The target is a YlbF family regulator, or possibly one domain of it.

Target sequence: MNVMELAAELGKMIKADPRIEELNRARAAYEADKELQAAVNEYNAQSEALNQEYRKDTPDQEFLKLIEERIHALYKQISMNVNMVALNAAQDAVNSFMNEVNGEITYQITGERPCTHDCSTCSGCEH

Starting nanobody (VHH), numbered sequentially along the chain: QVQLQESGGGLVQAGGSLRLSCAASGNIDYPHIMGWYRQAPGKEREFVAAINFLGGTDYADSVKGRFTISRDNAKNTVYLQMNSLKPEDTAVYYCASLSPDYWGQGTQVTVSS

All structures and binding effects described here are computed, with none measured experimentally.

## Round 1

Leu54Tyr/Leu98Tyr ranks worse than the starting design, which remains the reference, meaning the best design so far. In binder CDR2, Leu54 rests against target Val40, Tyr43 and Ile78. The larger tyrosine trades Val40 for Tyr75 and Met84, while neighboring binder Phe53 loses its backbone hydrogen bond to target Tyr43. In CDR3, Tyr98 keeps leucine's contacts with target Tyr54 and adds packing and a hydrogen bond to Asn51. The CDR2 disturbance may outweigh that addition, but this pair cannot separate the effects.

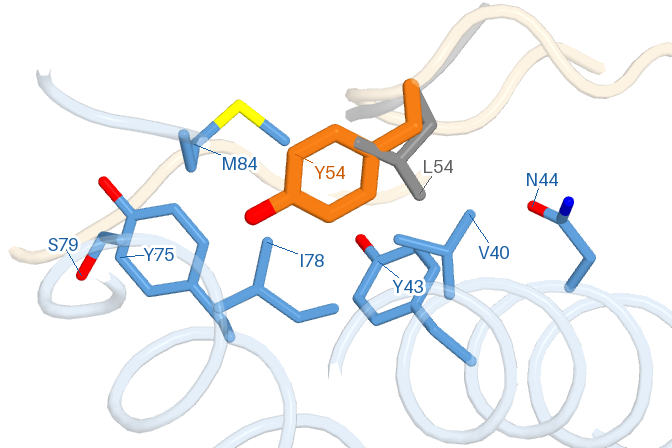
Leu54Tyr near target Val40, Tyr43, Tyr75, Ile78 and Met84, with the old side chain gray, the new one orange and target residues blue. Only one of the repeated predictions is pictured each time, with dashes for its possible hydrogen bonds; the description keeps to bonds found in a majority of the models.

## Round 2

Tyr30Trp/Asp58Lys underperforms the reference in silico and is dropped. The variant cannot be placed reliably on the target, so only the old contacts offer clues. Binder Tyr30, in CDR1, lies against target His72 and Tyr75, and Asp58, in CDR2, forms a salt bridge with target Arg55. Lysine would turn that attraction into repulsion, though the bulkier tryptophan could also contribute.

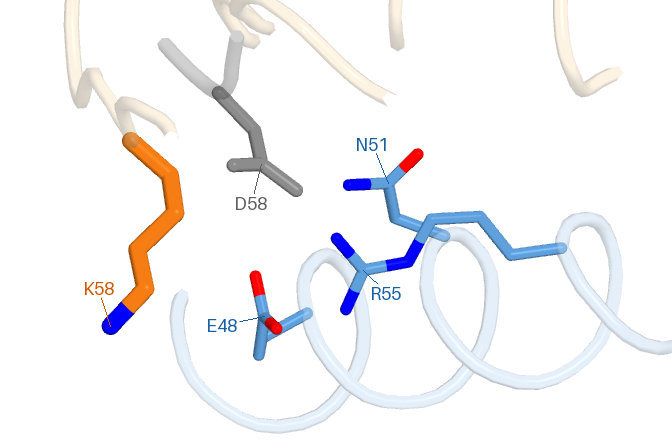
Asp58Lys near target Glu48, Asn51 and Arg55.

## Round 3

Gly56Asn/Leu98Met ranks better and becomes the reference. Binder Gly56, in CDR2, has no lasting target contact, whereas asparagine reaches target Asn44, a polar partner suited to a small amide. Met98 still leans on target Tyr54 and also meets Asn51, although it lacks leucine's backbone hydrogen bond to Tyr54. Either swap could account for the gain.

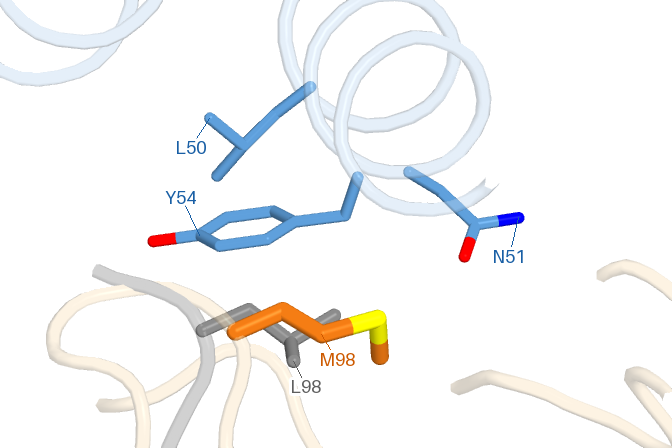
Leu98Met near target Leu50, Asn51 and Tyr54.

## Round 4

For Tyr30Trp/Leu54Ile/Pro100Gly, the predicted effect is strongly negative, and the reference stands. No trustworthy binding arrangement emerges. In the reference, binder Tyr30 touches target His72, Leu54 fits against target Val40, Tyr43 and Ile78, and CDR3 Pro100 has no stable partner. Added bulk at 30, branching near the backbone at 54 and a looser loop at 100 are all possible causes.

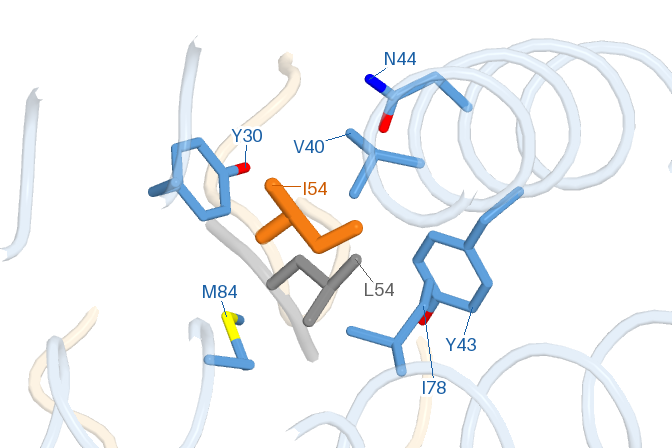
Leu54Ile near target Val40, Tyr43, Asn44, Ile78 and Met84.

## Round 5

Phe53Tyr/Asn56Glu is predicted to diminish binding sharply and is not kept. Binder Phe53 ordinarily contacts target Tyr75, and Asn56 contacts target Asn44, but the variant's position is too uncertain to assign new contacts. A hydroxyl may be unwelcome in the aromatic packing, or glutamate may be repelled by nearby target Glu48.

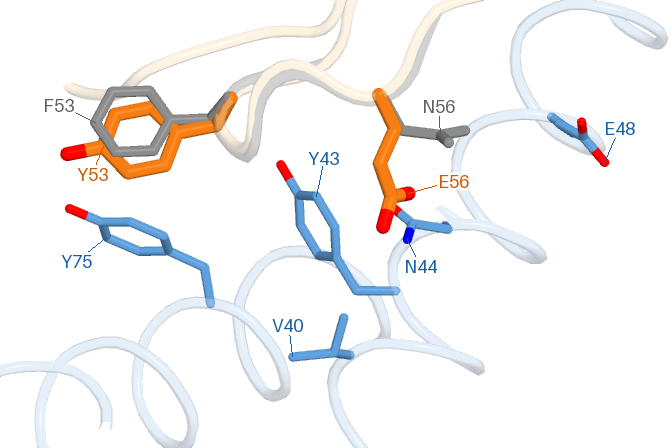
Phe53Tyr/Asn56Glu laid onto the reference pose, near target Tyr43, Asn44, Glu48 and Tyr75.

## Round 6

Met98Pro ranks worse, so methionine stays. Proline keeps contact with target Tyr54 but exchanges Asn51 for Leu50. The changes extend well beyond CDR3: binder His32 gains a hydrogen bond to target Tyr43 and packing with Ile71 and Tyr75, while binder Tyr30 and Pro31 lose their contacts and Asn52 loses its hydrogen bond to target Ser47. Proline's constrained backbone may shift how the whole nanobody sits.

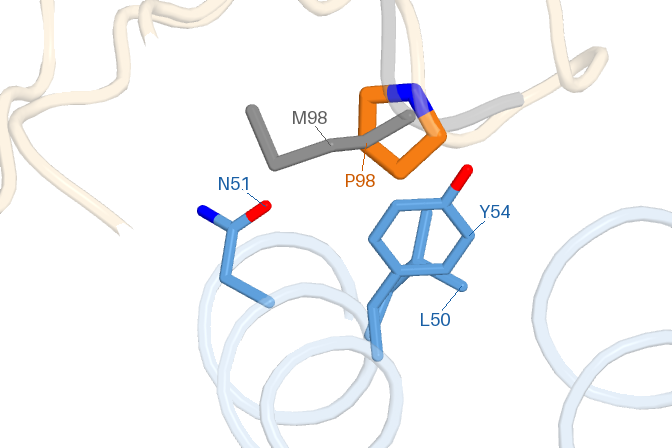
Met98Pro near target Leu50, Asn51 and Tyr54.

## Round 7

Pro100Tyr ranks about level with the reference and is not adopted. Where proline has no persistent contact, tyrosine lies against target Tyr54 and hydrogen-bonds to Asn51. Meanwhile, binder Ser99 loses touch with target Glu68. The gain and loss may offset each other, and new contacts evidently do not guarantee a better prediction.

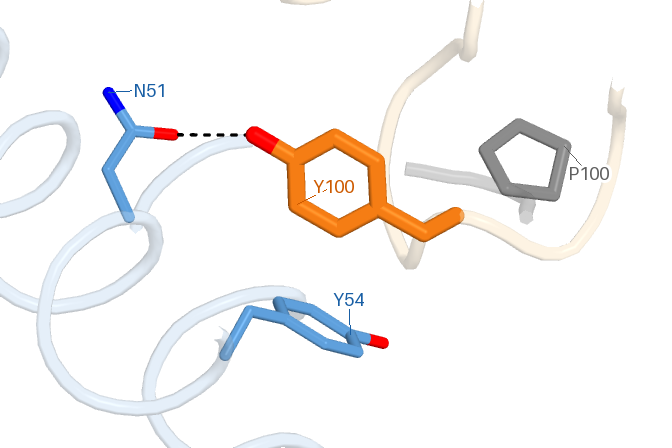
Pro100Tyr near target Asn51 and Tyr54, with the old binder laid onto the new pose.

## Round 8

Pro100Gly underperforms in silico, leaving the reference unchanged. Glycine only grazes target Tyr54, and proline has no regular contact to lose, so contacts do not explain the decline. Since tyrosine is tolerated here, proline itself is not required. Glycine may simply make CDR3 too flexible.

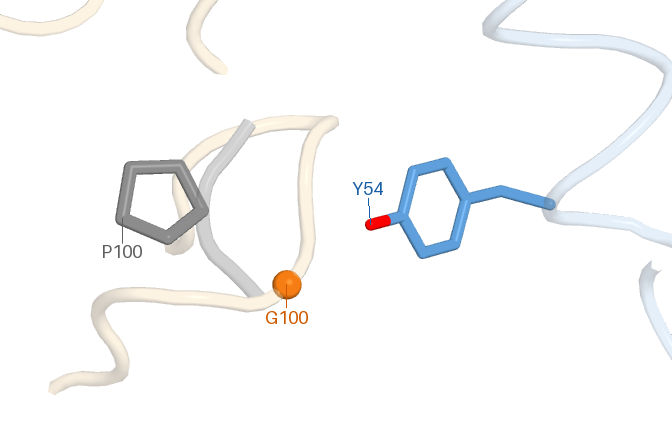
Pro100Gly near target Tyr54.

## Round 9

Leu54Ser/Asp58Gly/Asp101Leu ranks far worse and is discarded. It yields no dependable model of the complex. In the reference, binder Leu54 covers target Val40, Tyr43 and Ile78, Asp58 hydrogen-bonds to target Asn51, and CDR3 Asp101 rests on target Tyr54. The swaps remove a hydrophobic side chain and two carboxylates across both loops, so no single loss can be blamed.

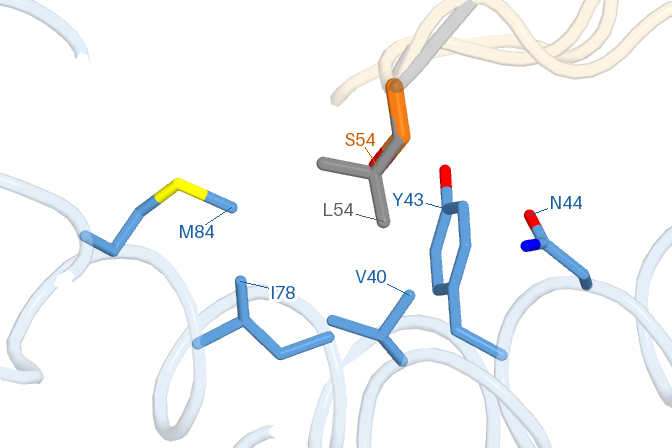
Leu54Ser laid onto the reference pose, near target Val40, Tyr43, Ile78 and Met84.

## Round 10

The predicted effect of Asn52Asp is negative, and asparagine is retained. Binder Asn52, in CDR2, sits against target Tyr43 and Ser47 and hydrogen-bonds to Asn44 and Ser47. Aspartate keeps only the Tyr43 contact. Binder Asn56 switches from packing to hydrogen bonding with target Asn44, and binder His32 picks up target Tyr75 as binder Tyr30 and Pro31 disengage. Aspartate has nearly the same shape as asparagine, which suggests that the site prefers a neutral group able to donate hydrogen bonds.

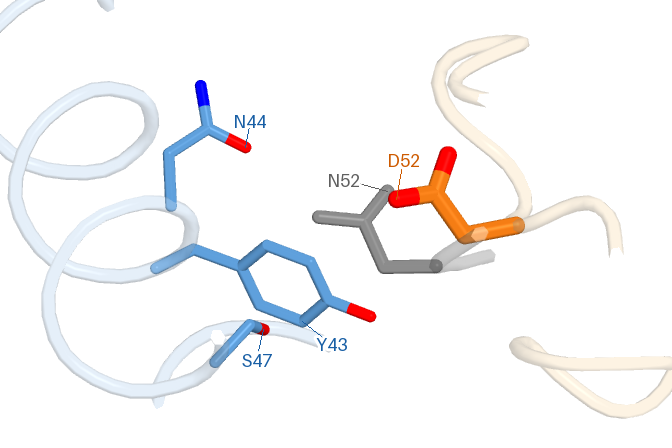
Asn52Asp near target Tyr43, Asn44 and Ser47.

## Round 11

Met98Leu makes little difference to the ranking, and the reference keeps methionine. Both side chains contact target Asn51 and Tyr54, consistent with either hydrophobic shape serving here. This variant differs from the start only by Gly56Asn, so that swap is the likely source of the gain in round 3.

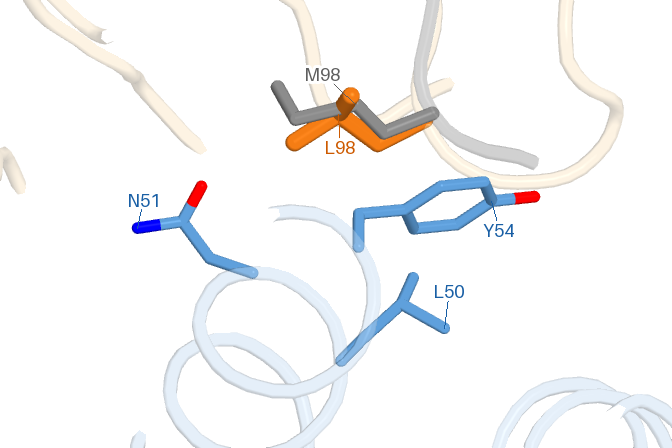
Met98Leu near target Leu50, Asn51 and Tyr54.

## Round 12

Met98Tyr performs much like the reference in silico and is not carried forward. Tyrosine preserves the packing with target Asn51 and Tyr54, adding a hydrogen bond to Asn51 and a backbone hydrogen bond to Tyr54. These bonds may do little more than replace bonds to water. The neutral result also points to Leu54Tyr as the likelier liability in round 1, although the background differs.

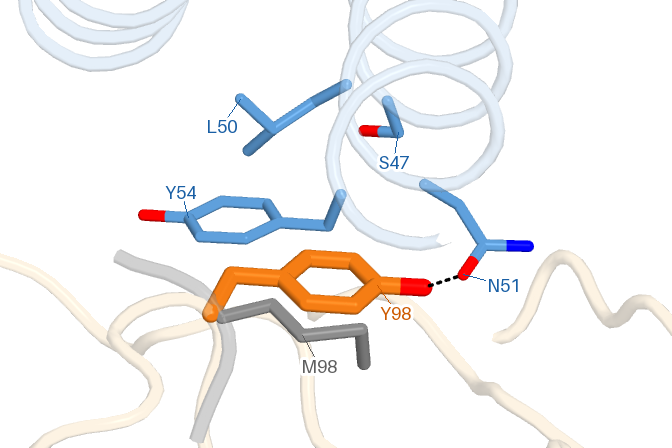
Met98Tyr near target Ser47, Leu50, Asn51 and Tyr54.

## Round 13

Asn52Gly/Ser99Lys underperforms by a wide margin and is set aside. The modelled placement is unreliable. Glycine removes the binder amide that bonds to target Asn44 and Ser47, while lysine replaces a small CDR3 residue touching target Glu68. Lysine could in principle pair with that glutamate, but any such benefit fails to rescue the combination.

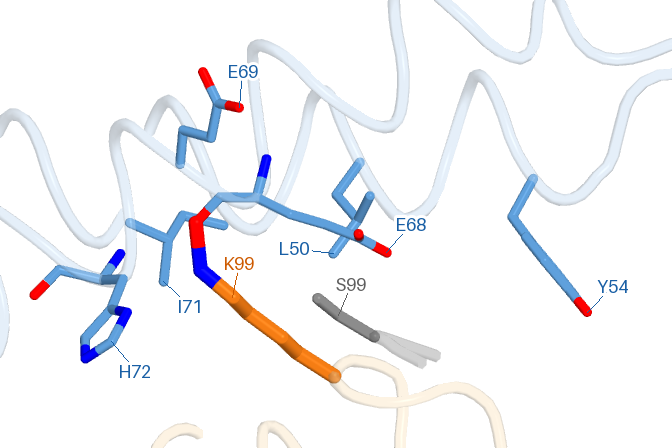
Ser99Lys near target Leu50, Tyr54, Glu68, Ile71 and His72.

## Round 14

Tyr30Arg/Met98Leu/Ser99Val outperforms the reference in silico and replaces it. Binder Arg30 lies on target Tyr75, where Tyr30 touched His72. Leu98 holds target Tyr54 without methionine's Asn51 contact, and Val99 keeps target Glu68 while adding Leu50, a natural partner for a small hydrophobic side chain. Binder Pro31 leaves target Tyr75, and binder His32 now packs with Tyr75 and Ile71 and hydrogen-bonds to Tyr43.

Met98Leu is neutral alone, so the gain probably involves one or both of the other swaps. The same His32 contacts appear in the lower-ranked variant of round 6, so they do not ensure an improvement.

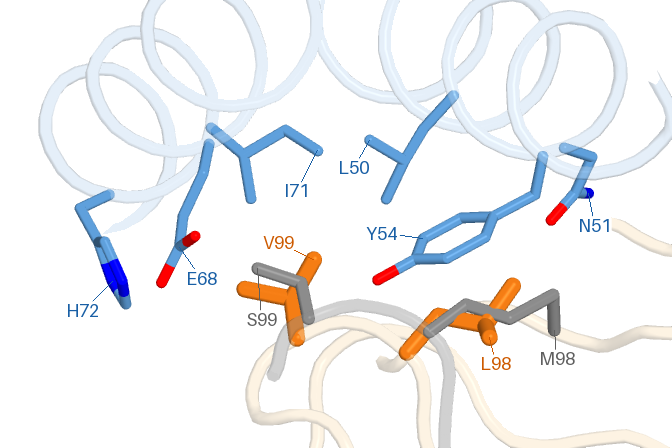
Met98Leu/Ser99Val near target Leu50, Asn51, Tyr54, Glu68 and Ile71.

## Round 15

Ile33Pro/Val99Gly is predicted to diminish binding, and neither swap is kept. In CDR1, Pro33 retains isoleucine's contacts with target Ser47 and Leu50 and adds Asn51. Gly99 gives up valine's packing with target Leu50 and Glu68 for a backbone hydrogen bond to Tyr54.

Binder His32 loses its Tyr43 hydrogen bond and Tyr75 packing on the target, and binder Asp101 loses a hydrogen bond to target Tyr54. New contacts from binder Asp29 and Pro31 to target His72, and from the Pro31 backbone to target Tyr43, apparently do not compensate. Both swaps alter backbone freedom, and either could unsettle the loops.

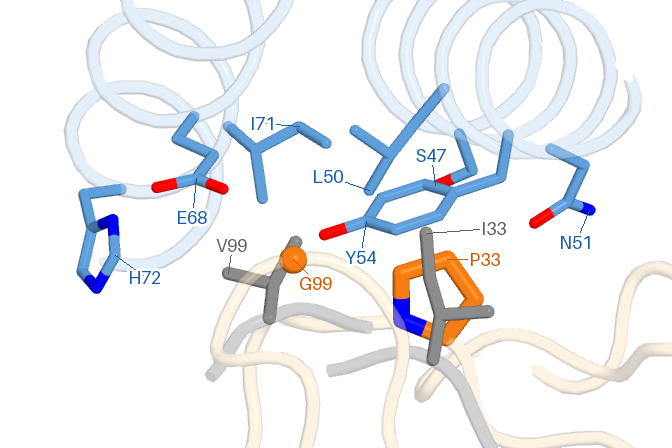
Ile33Pro/Val99Gly near target Ser47, Leu50, Asn51, Tyr54 and Glu68.

## Round 16

Pro31Thr is predicted to boost binding and gives the new reference. Neither residue makes a lasting target contact, so the effect appears indirect. Binder Asp29 gains a salt bridge with target Lys76, Arg30 moves from target Tyr75 to His72, and binder His32 adds a backbone hydrogen bond to target Tyr43. Binder Ile33 and Asn52 lose packing with target Leu50 and Ser47, respectively. Removing proline's constraint may let CDR1 settle more favorably against the target.

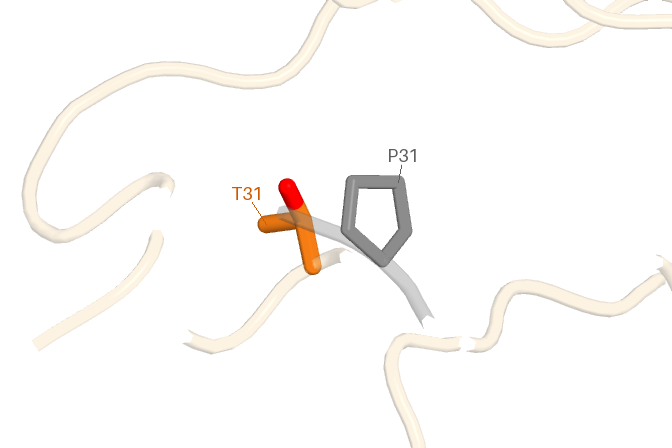
Pro31Thr, with no target residue close enough to be drawn.

## Round 17

Asn52Tyr ranks far below the reference and is dropped. Binder Asn52 now rests on target Tyr43 and hydrogen-bonds to Asn44, whereas the tyrosine variant has no credible docked position. A large ring probably cannot fit where the short amide meets the target helix.

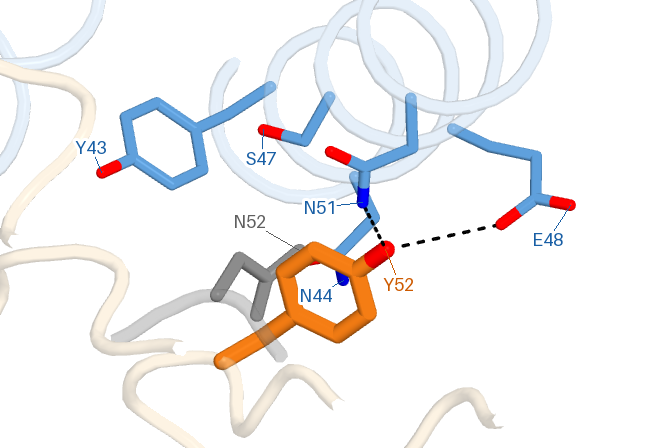
Asn52Tyr near target Tyr43, Asn44, Ser47 and Asn51.

## Round 18

With Asn52Lys, the predicted effect is strongly negative, so asparagine stays again. The complex is too uncertain to show what replaces the contacts with target Tyr43 and Asn44. Lysine can donate hydrogen bonds, but it is long and charged. Together with the aspartate and tyrosine results, this suggests a site suited to a compact, neutral, polar side chain.

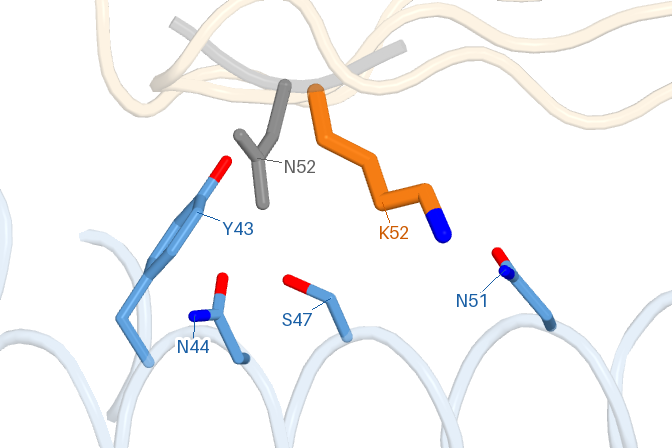
Asn52Lys near target Tyr43, Asn44, Ser47 and Asn51.

## Round 19

Asn52Gly/Phe53Tyr/Asn56Tyr underperforms heavily in silico and leaves the reference in place. Binder Gly52 loses asparagine's contacts with target Tyr43 and Asn44. Tyr53 keeps target Tyr43 and Tyr75 but loses phenylalanine's contact with Ile78. Tyr56 spreads beyond target Asn44 to Ser47, Glu48 and Asn51, hydrogen-bonding to Asn51 and making a backbone hydrogen bond with Asn44.

Elsewhere, binder Arg30 gains a salt bridge with target Glu68, and Leu54 reaches target Tyr75 and Ile78. However, binder Asp29 loses its salt bridge, His32 its backbone hydrogen bond and Ile33 its packing with target Tyr43. Losing Asn52 is a plausible cause of the decline, given the single swaps there, but it is not isolated here.

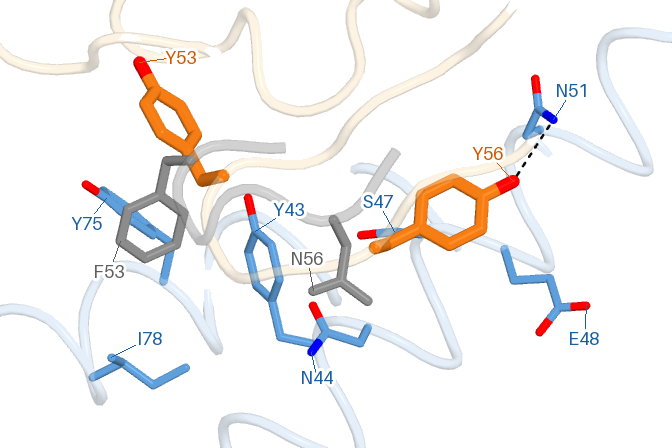
Asn56Tyr/Phe53Tyr near target Tyr43, Asn44, Glu48, Asn51, Tyr75 and Ile78.

## The final design

The best design overall comes from round 16. It carries Tyr30Arg/Pro31Thr/Gly56Asn/Ser99Val, with position 98 back at leucine. It ranks far better than the start, and its interface is predicted with confidence.

Final sequence: QVQLQESGGGLVQAGGSLRLSCAASGNIDRTHIMGWYRQAPGKEREFVAAINFLGNTDYADSVKGRFTISRDNAKNTVYLQMNSLKPEDTAVYYCASLVPDYWGQGTQVTVSS

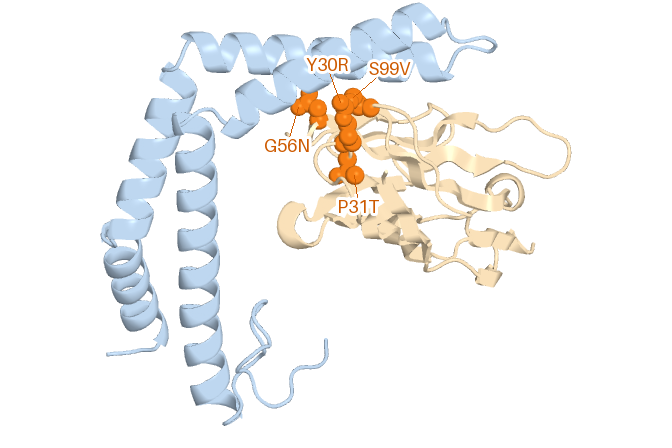
The whole final complex, with the target pale blue, the binder pale orange and side chains that differ from the start shown as orange spheres.

## What the predictions favor

The modelled site is mostly helical, with target Tyr43 and Tyr75 at its center. The predictions favor covering this area with aromatic and hydrophobic side chains: binder His32 against target Tyr43, Ile71, His72 and Tyr75, Ile33 against Tyr43, Ser47 and Ile71, Phe53 against Tyr43, Tyr75 and Ile78, and Leu54 against Val40 and Tyr43. His32 also hydrogen-bonds to the target, though it is never swapped. Every variant replacing binder Ile33, Phe53 or Leu54 ranks lower, always alongside other swaps.

Beside target Asn44, small neutral amides are favored. Binder Asn52 is the clearest requirement, and asparagine appears better than glycine at binder position 56. Around target Tyr54, there is more freedom: binder position 98 accepts leucine, methionine or tyrosine, and 100 accepts proline or tyrosine. Binder Asp101 also rests on that ring, and Val99 meets target Glu68.

At the edges, the favored design pairs binder Asp29 with target Lys76 and binder Asp58 with target Arg55, which also contacts framework Phe47. Binder Arg30 lies on target His72, and threonine outperforms proline at 31, apparently through loop shape. Framework Glu44 sits near the like-charged target Asp57, a possible weakness that remains untested.

The predictions argue against charge or bulk at binder position 52, proline at 98 and glycine at 100. With less certainty, because the swaps come in combinations, they also disfavor tryptophan at 30, loss of the acid at 58 and glycine at 99. Extra contacts are a poor guide when they come at the expense of those already holding the loops in place.